# Reading a designed interface: a minibinder on a type 1 glutamine amidotransferase

The target surface covered here combines greasy and charged ground. Its nonpolar contacts include L13, V17, L21, V100, F124 and F168. Around them sit the basic residues R20, R102, R126, R169 and R173, and the acidic D24 and D53. Several loops also expose backbone that a side chain can hydrogen-bond to.

The protein is a type 1 glutamine amidotransferase from Micromonosporaceae, a member of a family that uses glutamine as a source of nitrogen. Every structure and every outcome below is computed; none has been measured at the bench.

Target sequence: MRNNAVVVDNGSLSTSVIRRLLVDQGWSTEVVPVDAIADVGPSVHAVVLTGTDVPVRDPLYDGEVDFIRRCPVPLLGICGGHQLIGRAFGVDIEQTAAVVGRSRVRLHADSPLNAGLPAEVELFQRHTYGLRAVPDGFVLTATSDSCAVEGIRHRTRELYGMQAHLEFRAEGRRIFRAFLDRASDLARTTR

The binder is a 63-residue minibinder whose four strands supply most of the contacts.

Starting binder sequence: MKTIEEVFKTKEELLEAFNKFKKEKKLNSKIYKLKKIKQEGDIFSVLVIDEKTDEIYIFDAKV

Predicted structure:
């Protein structure tokens, strides 16, 4: 039985890279635009939110914010998608100086996605916004010198956010694969 | 899939490098993704996917 993921395309430069990573890991994928987000059916085992090309406070994302709150399957938000999770749970999104390129990120043990990785990894950054705080009901899972809230995980739901673009470097792709492996394991136990 | 990344000091240097890259890769590259002039807090980006070599290039400049 093949796992299936929905990729919510928020206008990222790299949506097709995320789709290729899913396919390379044996997942089928459906890429949906922001305005076509609907309830996920029983055939969907994970959701991935891409980075954005419009500020995440924009009303364009109102439907996606509501979807994030209700999503019944594991969900990973990358860059702007991470910020949309923060917005969905009431956190201010602040504009910062541009962060571009490789950055050293400290991974915390509080995320199952970080298991087996070094305490510090090199991830790729391309952002001008970040979360002001960790949302209520979440724990901090990663930090860096340029971004205090590099990673978050919901305490009881399979909701994960990473500010870094996981799709571009090997260590980020290991985190992305860990998310997919966990989603696959959870899907298997509910079938 | 291998990612090759480069950060430039200016948009002009990025465009010059991208134009040189296009000429050198035209036989091997099938897909370009150019992020149109989108200065999200002064970042300009170009992404290239070379499906023949399974390589991804991303060029960024803070502007």
């Amino acid at each position: 039985m093949r796992n299936n993921a929905v990729v919510v395309d928020n206008g990222s430069l790299s949506t097709s890279v995320i789709r290729r990573l899913l396919v390379d890991q044996g997942w089928s994928t459906e890429v949906v635009p922001v305005d076509a987000i609907a309830d996920v059916g029983p055939s969907v085992h994970a959701v991935v939110l891409t980075g954005t090309d419009v500020p995440v406070r924009d009303p364009l994302y109102d439907g996606e914010v509501d979807f994030i709150r209700r999503c019944p399957v594991p969900l990973l938000g990358i860059c702007g998608g991470h910020q949309l999770i923060g917005r969905a749970f009431g956190v201010d999104i602040e504009q910062t100086a541009a962060v571009v390129g490789r950055s050293r990120v400290r991974l915390h043990a509080d995320s199952p996605l970080n298991a087996g990785l070094p305490a510090e990894v090199e991830l790729f950054q391309r952002h001008t916004y970040g979360l002001r705080a960790v949302p209520d009901g979440f724990v901090l899972t990663a930090t860096s010198d340029s971004c205090a809230v590099e990673g978050i995980r919901h305490r009881t739901r399979e909701l994960y956010g990473m500010q870094a673009h996981l799709e571009f470097r090997a260590e980020g792709r290991r985190i992305f694969r860990a998310f997919l492996d966990r989603a696959s394991d959870l899907a298997r136990t509910t079938r | 899939m291998k990612t090759i990344e480069e950060v430039f000091k200016t948009k002009e240097e990025l465009l010059e490098a991208f134009n040189k890259f296009k000429k050198e890769k035209k036989l091997n590259s099938k897909i370009y993704k150019l992020k149109k002039i989108k200065q999200e807090g002064d970042i300009f980006s170009v992404l290239v996917i070379d499906e023949k070599t399974d390589e991804i290039y991303i060029f960024d400049a803070k502007v």

In the starting model, binder residues M1, I56, L47 and I58 cover the target's nonpolar patches, while E5, K38, D54 and D60 pair with its charges. Each candidate below carries two substitutions made on the parent, the best design so far. Before reading each outcome, try to predict it from the chemistry.

## 1. M1Q and L47E

M1 lies in the binder's N-terminal loop. Its side chain packs against target residues V17, R20, L21 and R173, and its backbone hydrogen-bonds to R173. L47, on strand 3, packs against L13 and F168. Q makes position 1 polar, and E puts a negative charge at position 47.

The double variant's affinity for the target is predicted to decrease by a large margin, so the starting design remains the parent. The model no longer places the binder reliably, which leaves no new contacts to interpret. A likely reason is that polar and charged groups replace nonpolar ones on a greasy surface, though the pair can't be separated.

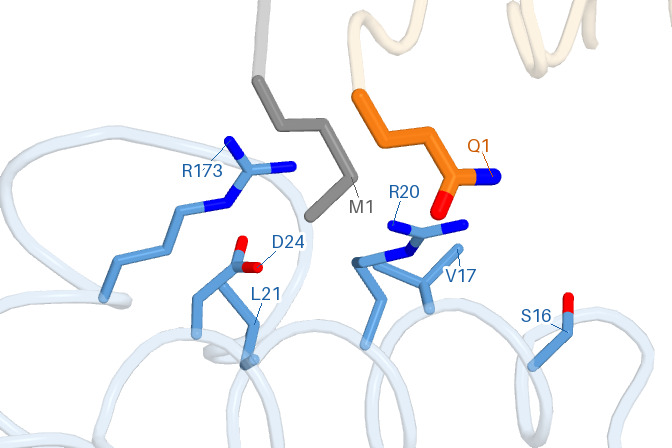
Close-up of M1Q, with the old side chain in gray, the new one in orange and target residues including V17, R20, L21 and R173 in blue. Each close-up shows one of several predicted models, with close polar atoms joined by dashes; some don't hold up in repeat predictions, and the text doesn't count them.

## 2. L47Y and D60E

L47 again starts out packed on the target's L13 and F168. D60, on strand 4, packs on V100 and forms a salt bridge with R126. Y is larger than L and aromatic, while E keeps the negative charge of D on a longer side chain.

So here's the deal with L47Y plus D60E: the pair is predicted to bind the target far worse, and the parent stays unchanged. Once more there is no dependable placement to read. Since E retains the charge, a lost charge can't be the explanation; the extra size at one or both positions may be hard to accommodate.

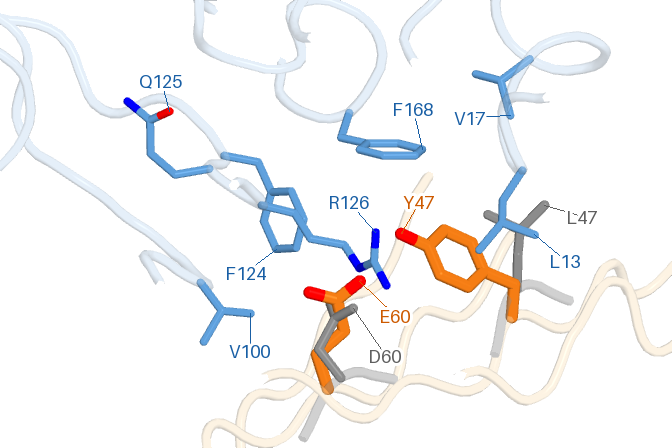
Close-up of L47Y and D60E near target residues L13, V100, R126 and F168.

## 3. K35R and I58N

K35, on strand 2, packs on the target's L13. I58, on strand 4, packs on F124 and F168. R keeps the positive charge at 35, whereas N turns a nonpolar side chain into a polar one at 58.

On this prediction, K35R with I58N would make binding much weaker, and the starting design is kept. The modelled complex again lacks a trustworthy arrangement. Putting a polar group against two aromatic residues is a plausible contributor, but K35R was not tested apart from it.

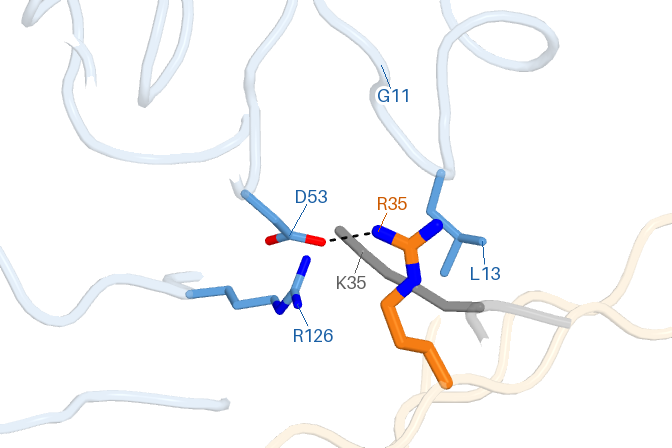
Close-up of K35R near target residues G11, L13, D53 and R126.

## 4. L34E and E40Q

Both residues are on strand 2. L34 makes no steady contact with the target, and E40 packs on D53. The substitutions add an acid at 34 and remove one at 40.

The predicted affinity conferred by L34E and E40Q exceeds that of the parent, so both are carried forward. In the new model, E34 hydrogen-bonds to the target's S16, and Q40 hydrogen-bonds to the backbone of T52. Relief of the repulsion between E40 and the like-charged D53 may also help, although the two edits share the credit.

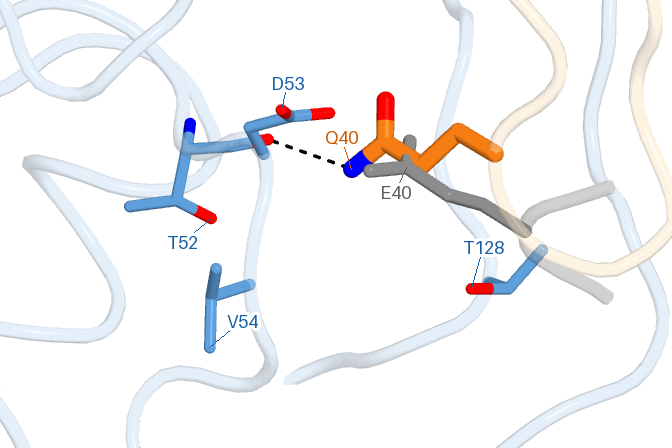
Close-up of E40Q near target residues T52, D53, V54 and T128.

## 5. K38Q and D60N

In the new parent, K38 on strand 2 hydrogen-bonds to the backbone of G11, packs on L13 and forms a salt bridge with D53. D60 packs on V100 but no longer pairs with R126. Both substitutions replace a charged side chain with a neutral, polar one.

Re: K38Q and D60N on this binder, the pair is predicted to bind the target more tightly, and it becomes the parent. Q38 keeps only the packing on L13, and N60 still packs on V100. Nearby, T3 moves its hydrogen bonding from the F168 backbone and R173 to the R169 backbone, while E5 gains packing on F168 and loses it on R102. These contacts don't explain the gain, since a salt bridge has disappeared.

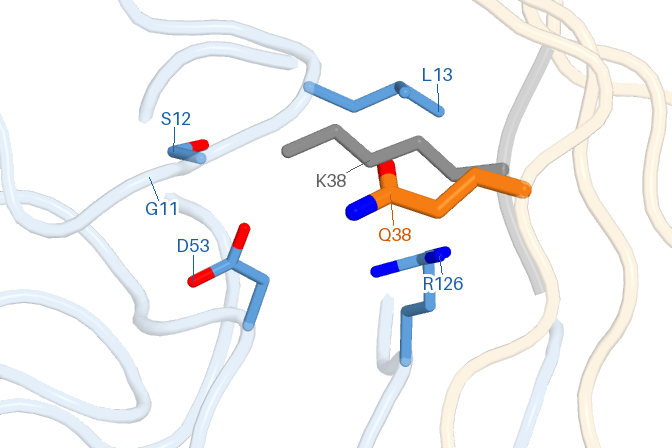
Close-up of K38Q near target residues G11, L13, D53 and R126.

## 6. E5M and T10S

E5, on strand 1, packs on F124 and F168 and forms a salt bridge with R169. T10, in a loop, has no steady target contact. M removes the charge at 5 but keeps a long side chain; S is a slightly smaller relative of T.

Variant E5M plus T10S has a predicted affinity about matched to the parent's, so the parent stays. M5 packs on F124 and R169, and S10 still touches nothing steadily. T3 returns to the F168 backbone and R173, and K36 picks up a hydrogen bond to the S12 backbone. Nonpolar packing by M may offset the lost salt bridge.

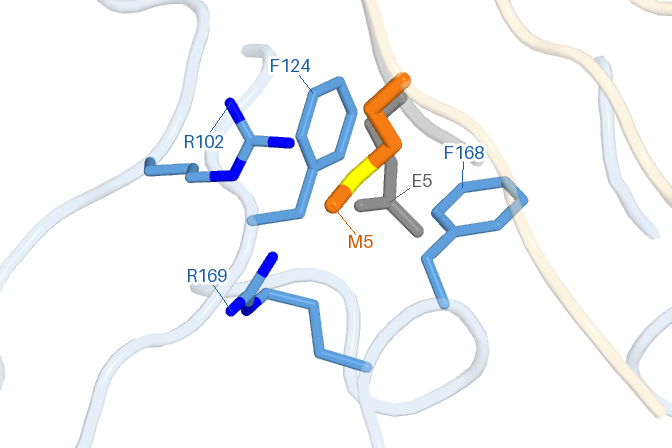
Close-up of E5M near target residues R102, F124, F168 and R169.

## 7. T3K and E5D

T3, on strand 1, packs on F168 and hydrogen-bonds to the backbone of R169. E5 has the contacts just described for the parent. K introduces a positive charge at 3, and D shortens the acid at 5.

The double variant's affinity for the target is predicted to decrease, so neither change is kept. K3 has no steady contact. D5 preserves the salt bridge with R169 but loses its packing on F124 and F168. M1 also gives up V17, R20 and L21, while the backbone of Q38 gains a hydrogen bond to R126. A positive charge probably suits poorly a site beside R169 and R173, and the shorter acid may add to the loss.

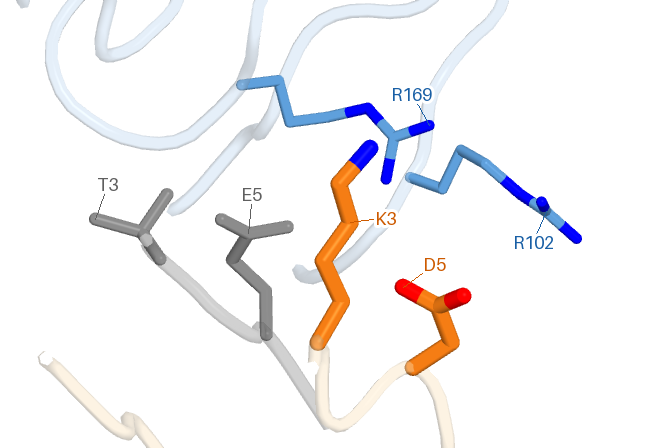
Close-up of T3K and E5D near target residues R102 and R169, with the old binder laid onto the new pose.

## 8. K36P and I49T

K36, on strand 2, only brushes L13. I49, on strand 3, packs on R20. P removes a charged, flexible side chain, and T is smaller and more polar than I.

So here's the deal with K36P plus I49T: it is predicted to bind the target about the same, and the parent is retained. Neither new residue makes steady contact, and E51 loses a salt bridge with R20. In partial exchange, M1 packs on R173, and T3 trades the R169 backbone for the F168 backbone and R173. Positions 36 and 49 appear to contribute little in this model.

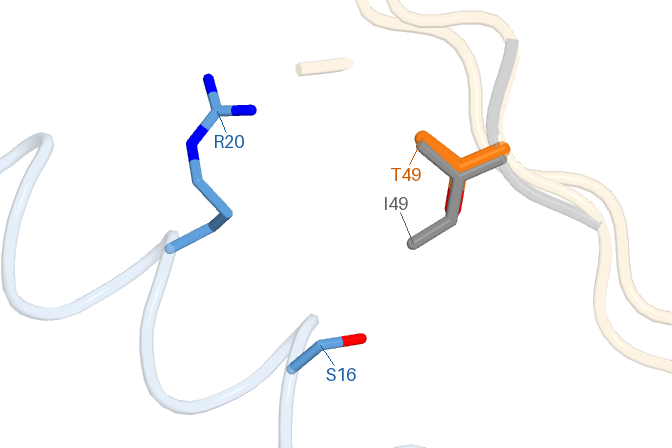
Close-up of I49T near target residues S16 and R20.

## 9. D42Q and I58Y

D42, in a loop, grazes A98 and T128. I58 now packs on L13, F124 and F168. Q neutralizes the acid at 42, while Y brings an aromatic ring and a hydroxyl group to 58.

On this prediction, D42Q with I58Y would make binding no different, to within a small margin, and the parent stands. Q42 grazes only A98. Y58 packs on F124, R126 and F168 and hydrogen-bonds to R126, as does N60. T3 gains R173 and V7 gains F124, but L47 loses L13, and M1 loses its backbone hydrogen bond to R173. An aromatic side chain can plausibly replace I beside F124 and F168.

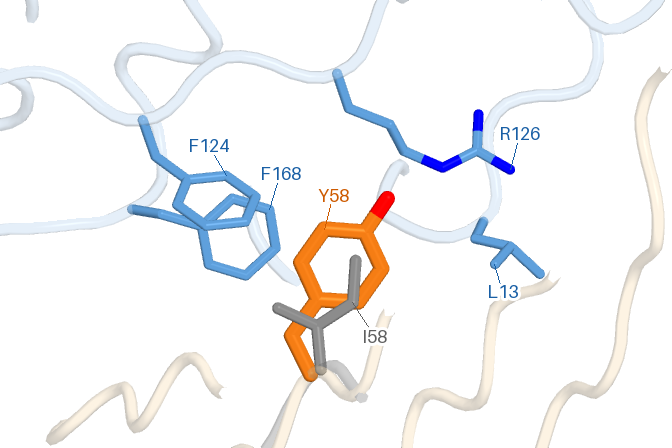
Close-up of I58Y near target residues L13, F124, R126 and F168.

## 10. Q38N and S45N

Q38 packs on L13, and S45, on strand 3, hydrogen-bonds to R126. N is shorter than Q at 38 but larger than S at 45.

The predicted affinity conferred by Q38N and S45N trails that of the parent, which is kept. N38 loses its steady contact, and N45 packs on L13 instead of bonding to R126. K35 gains a salt bridge with D53 and a hydrogen bond to the G11 backbone, while T3 gains one to R173. Against that, Q40 loses the T52 backbone, I43 loses H127, and M1 loses its backbone bond to R173. The shorter side chain at 38 may no longer reach L13.

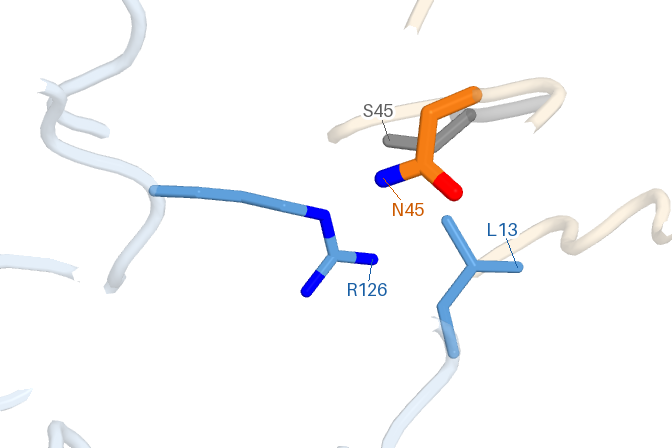
Close-up of S45N near target residues L13 and R126.

## 11. K35I and I56V

K35 packs on L13, and I56, on strand 4, packs on V17. I replaces a charged side chain with a nonpolar one, and V is a slightly smaller nonpolar residue than I.

Re: K35I and I56V on this binder, the pair is predicted to bind the target more tightly, and it becomes the parent. I35 makes no steady contact, and V56 still packs on V17. Elsewhere, T3 gains a hydrogen bond to R173, and L47 exchanges S14 for V17. Those shifts are modest, and the contacts leave the improvement largely unexplained.

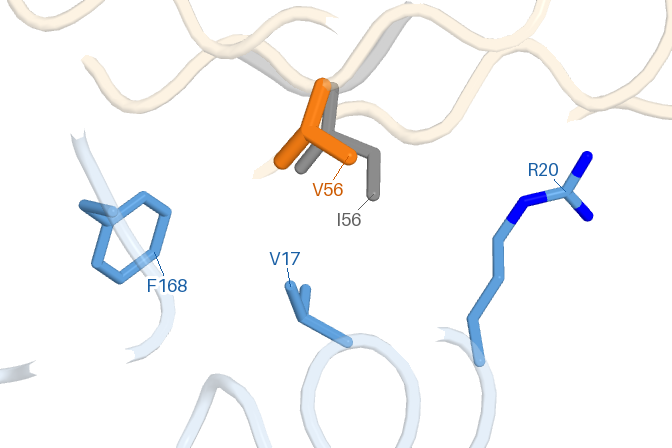
Close-up of I56V near target residues V17, R20 and F168.

## 12. T3A and K62I

T3 now packs on F168 and hydrogen-bonds to both R173 and the R169 backbone. K62, on strand 4, packs on A98 and V100 and hydrogen-bonds to the A98 backbone. Both replacements are nonpolar.

Variant T3A plus K62I has a predicted affinity decreased relative to the parent's, so the parent remains. A3 keeps F168, and I62 keeps A98 and V100, but the hydrogen bonds from both side chains are gone. E5 gains a salt bridge with R102 and loses its bond to the R169 backbone; L47 loses V17. Lost polarity at both positions is the likely cause, in unknown shares.

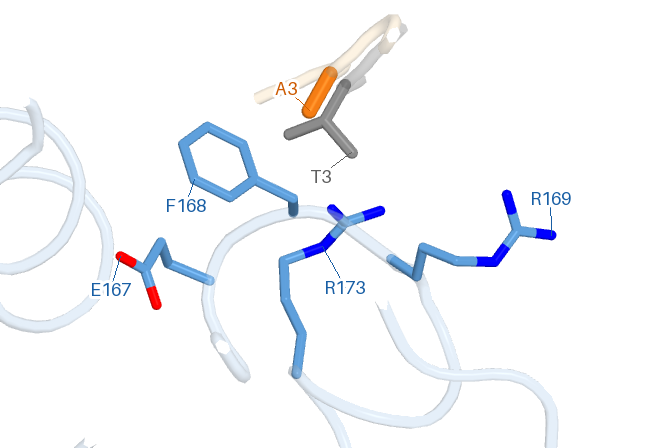
Close-up of T3A near target residues E167, F168, R169 and R173.

## 13. E5R and V7F

E5 packs on F124 and F168, and it engages R169 through both a salt bridge and a backbone hydrogen bond. V7, on strand 1, packs on V100. R reverses the charge at 5, and F is a much larger, aromatic residue at 7.

The double variant's affinity for the target is predicted to decrease, and the parent is unchanged. R5 packs on F124 and R169 and hydrogen-bonds to the F168 backbone, but its positive charge lies close to that of R169. F7 widens its packing to V100, G101 and F124. T3 loses the R169 backbone, L47 swaps V17 for S14, and I49 gains S16. Repulsion between R5 and R169 is a reasonable suspect, though V7F may contribute.

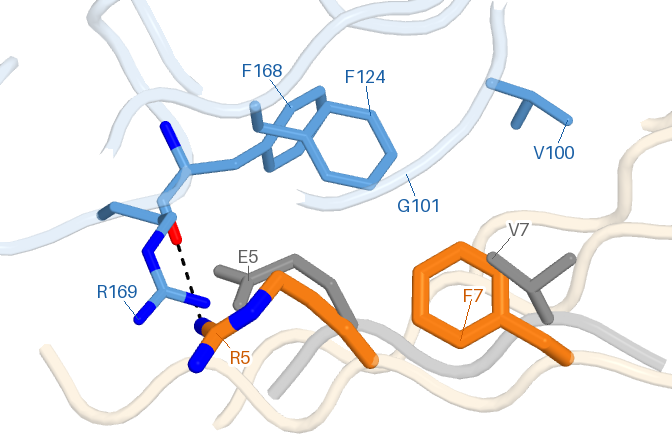
Close-up of E5R and V7F near target residues V100, F124, F168 and R169.

## 14. E34D and E51H

E34 hydrogen-bonds to S16, and E51, in a loop, barely reaches R20. D is a shorter acid, and H replaces an acid with an aromatic ring.

So here's the deal with E34D plus E51H: it is predicted to bind the target about the same, so the parent carries on. Neither new side chain makes steady contact, and L47 loses V17. D54 is also no longer close to the like-charged D24, which may offset part of the loss. The bond from E34 to S16 therefore looks dispensable in this setting.

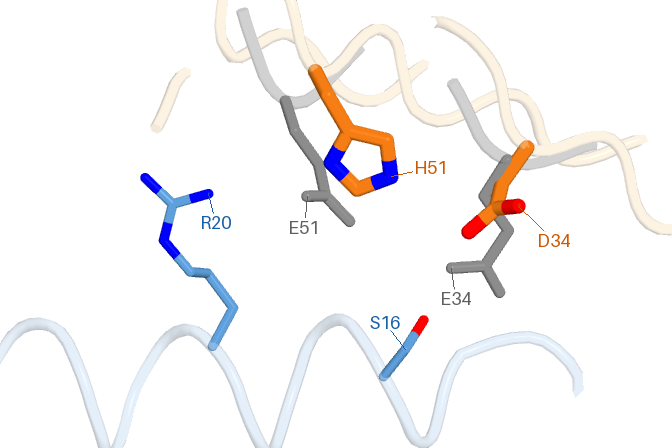
Close-up of E34D and E51H near target residues S16 and R20.

## 15. T3N and N60A

T3 has its packing on F168 and its hydrogen bonds to R173 and the R169 backbone. N60 packs on V100. N is a larger polar residue at 3, while A trims the side chain at 60.

On this prediction, T3N with N60A would make binding weaker, and the parent is kept. N3 packs on F168 and R173 and hydrogen-bonds to R173 and the F168 backbone, so it remains well engaged. A60 hardly meets V100. E5 gains a salt bridge with R102 but loses F168 and the R169 backbone, and L47 trades V17 for S14. The smaller side chain at 60 may account for part of the decline.

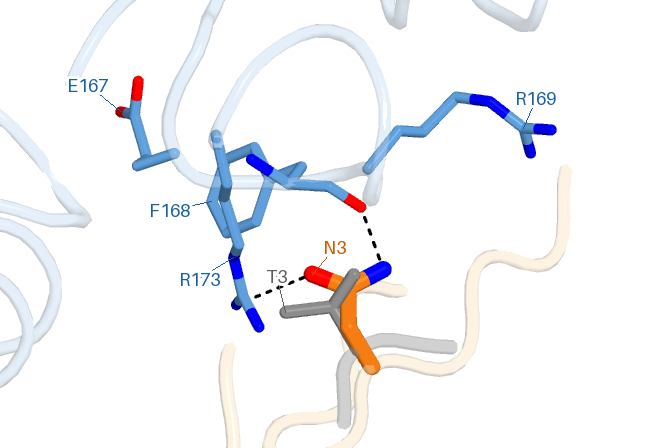
Close-up of T3N near target residues E167, F168, R169 and R173.

## The design that stands at the end

The overall best is the parent set by candidate 11. It differs from the start by L34E, K35I, K38Q, E40Q, I56V and D60N, and its predicted binding is far better than the starting design's.

Final binder sequence: MKTIEEVFKTKEELLEAFNKFKKEKKLNSKIYKEIKIQQQGDIFSVLVIDEKTDEVYIFNAKV

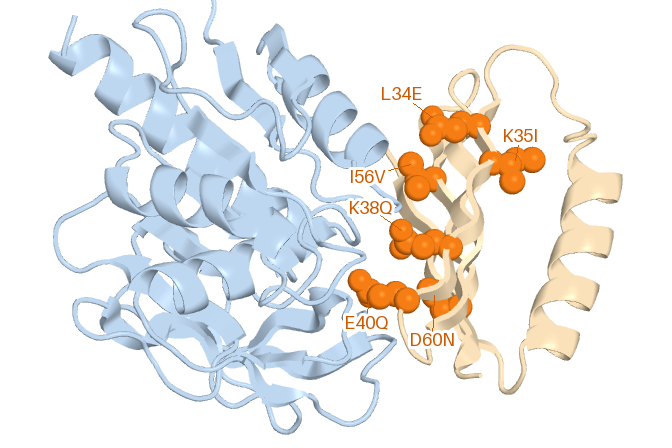
The whole final complex, with the target in pale blue, the binder in pale orange and the side chains that differ from the start as orange spheres.

## What this target wants from a binder

The predictions favor nonpolar side chains at binder positions 47, 56 and 58, facing L13, V17, F124 and F168. At 58, I and Y score alike, while N appears only in a much weaker pair. L47 is best left alone, since both pairs that change it fare far worse. M1 also seems worth keeping, on the evidence of a single pair.

Strand 1 meets the basic edge of the target. T is favored at 3: K, A and N all appear in weaker pairs, even though N keeps several contacts. At 5, E and M look equivalent, whereas D and R accompany losses. Adding positive charge near R169 and R173 is best avoided.

Along strand 2, neutral Q is favored at 38 and 40, close to D53, and shortening Q38 to N is a risk. An acid at 34 is acceptable as either E or D. At 60, N is the preferred choice over D, E or A, and at 45 the small, polar S is worth retaining. Because every candidate changes two residues, these are leanings for single positions, and only experiment can show whether the design binds.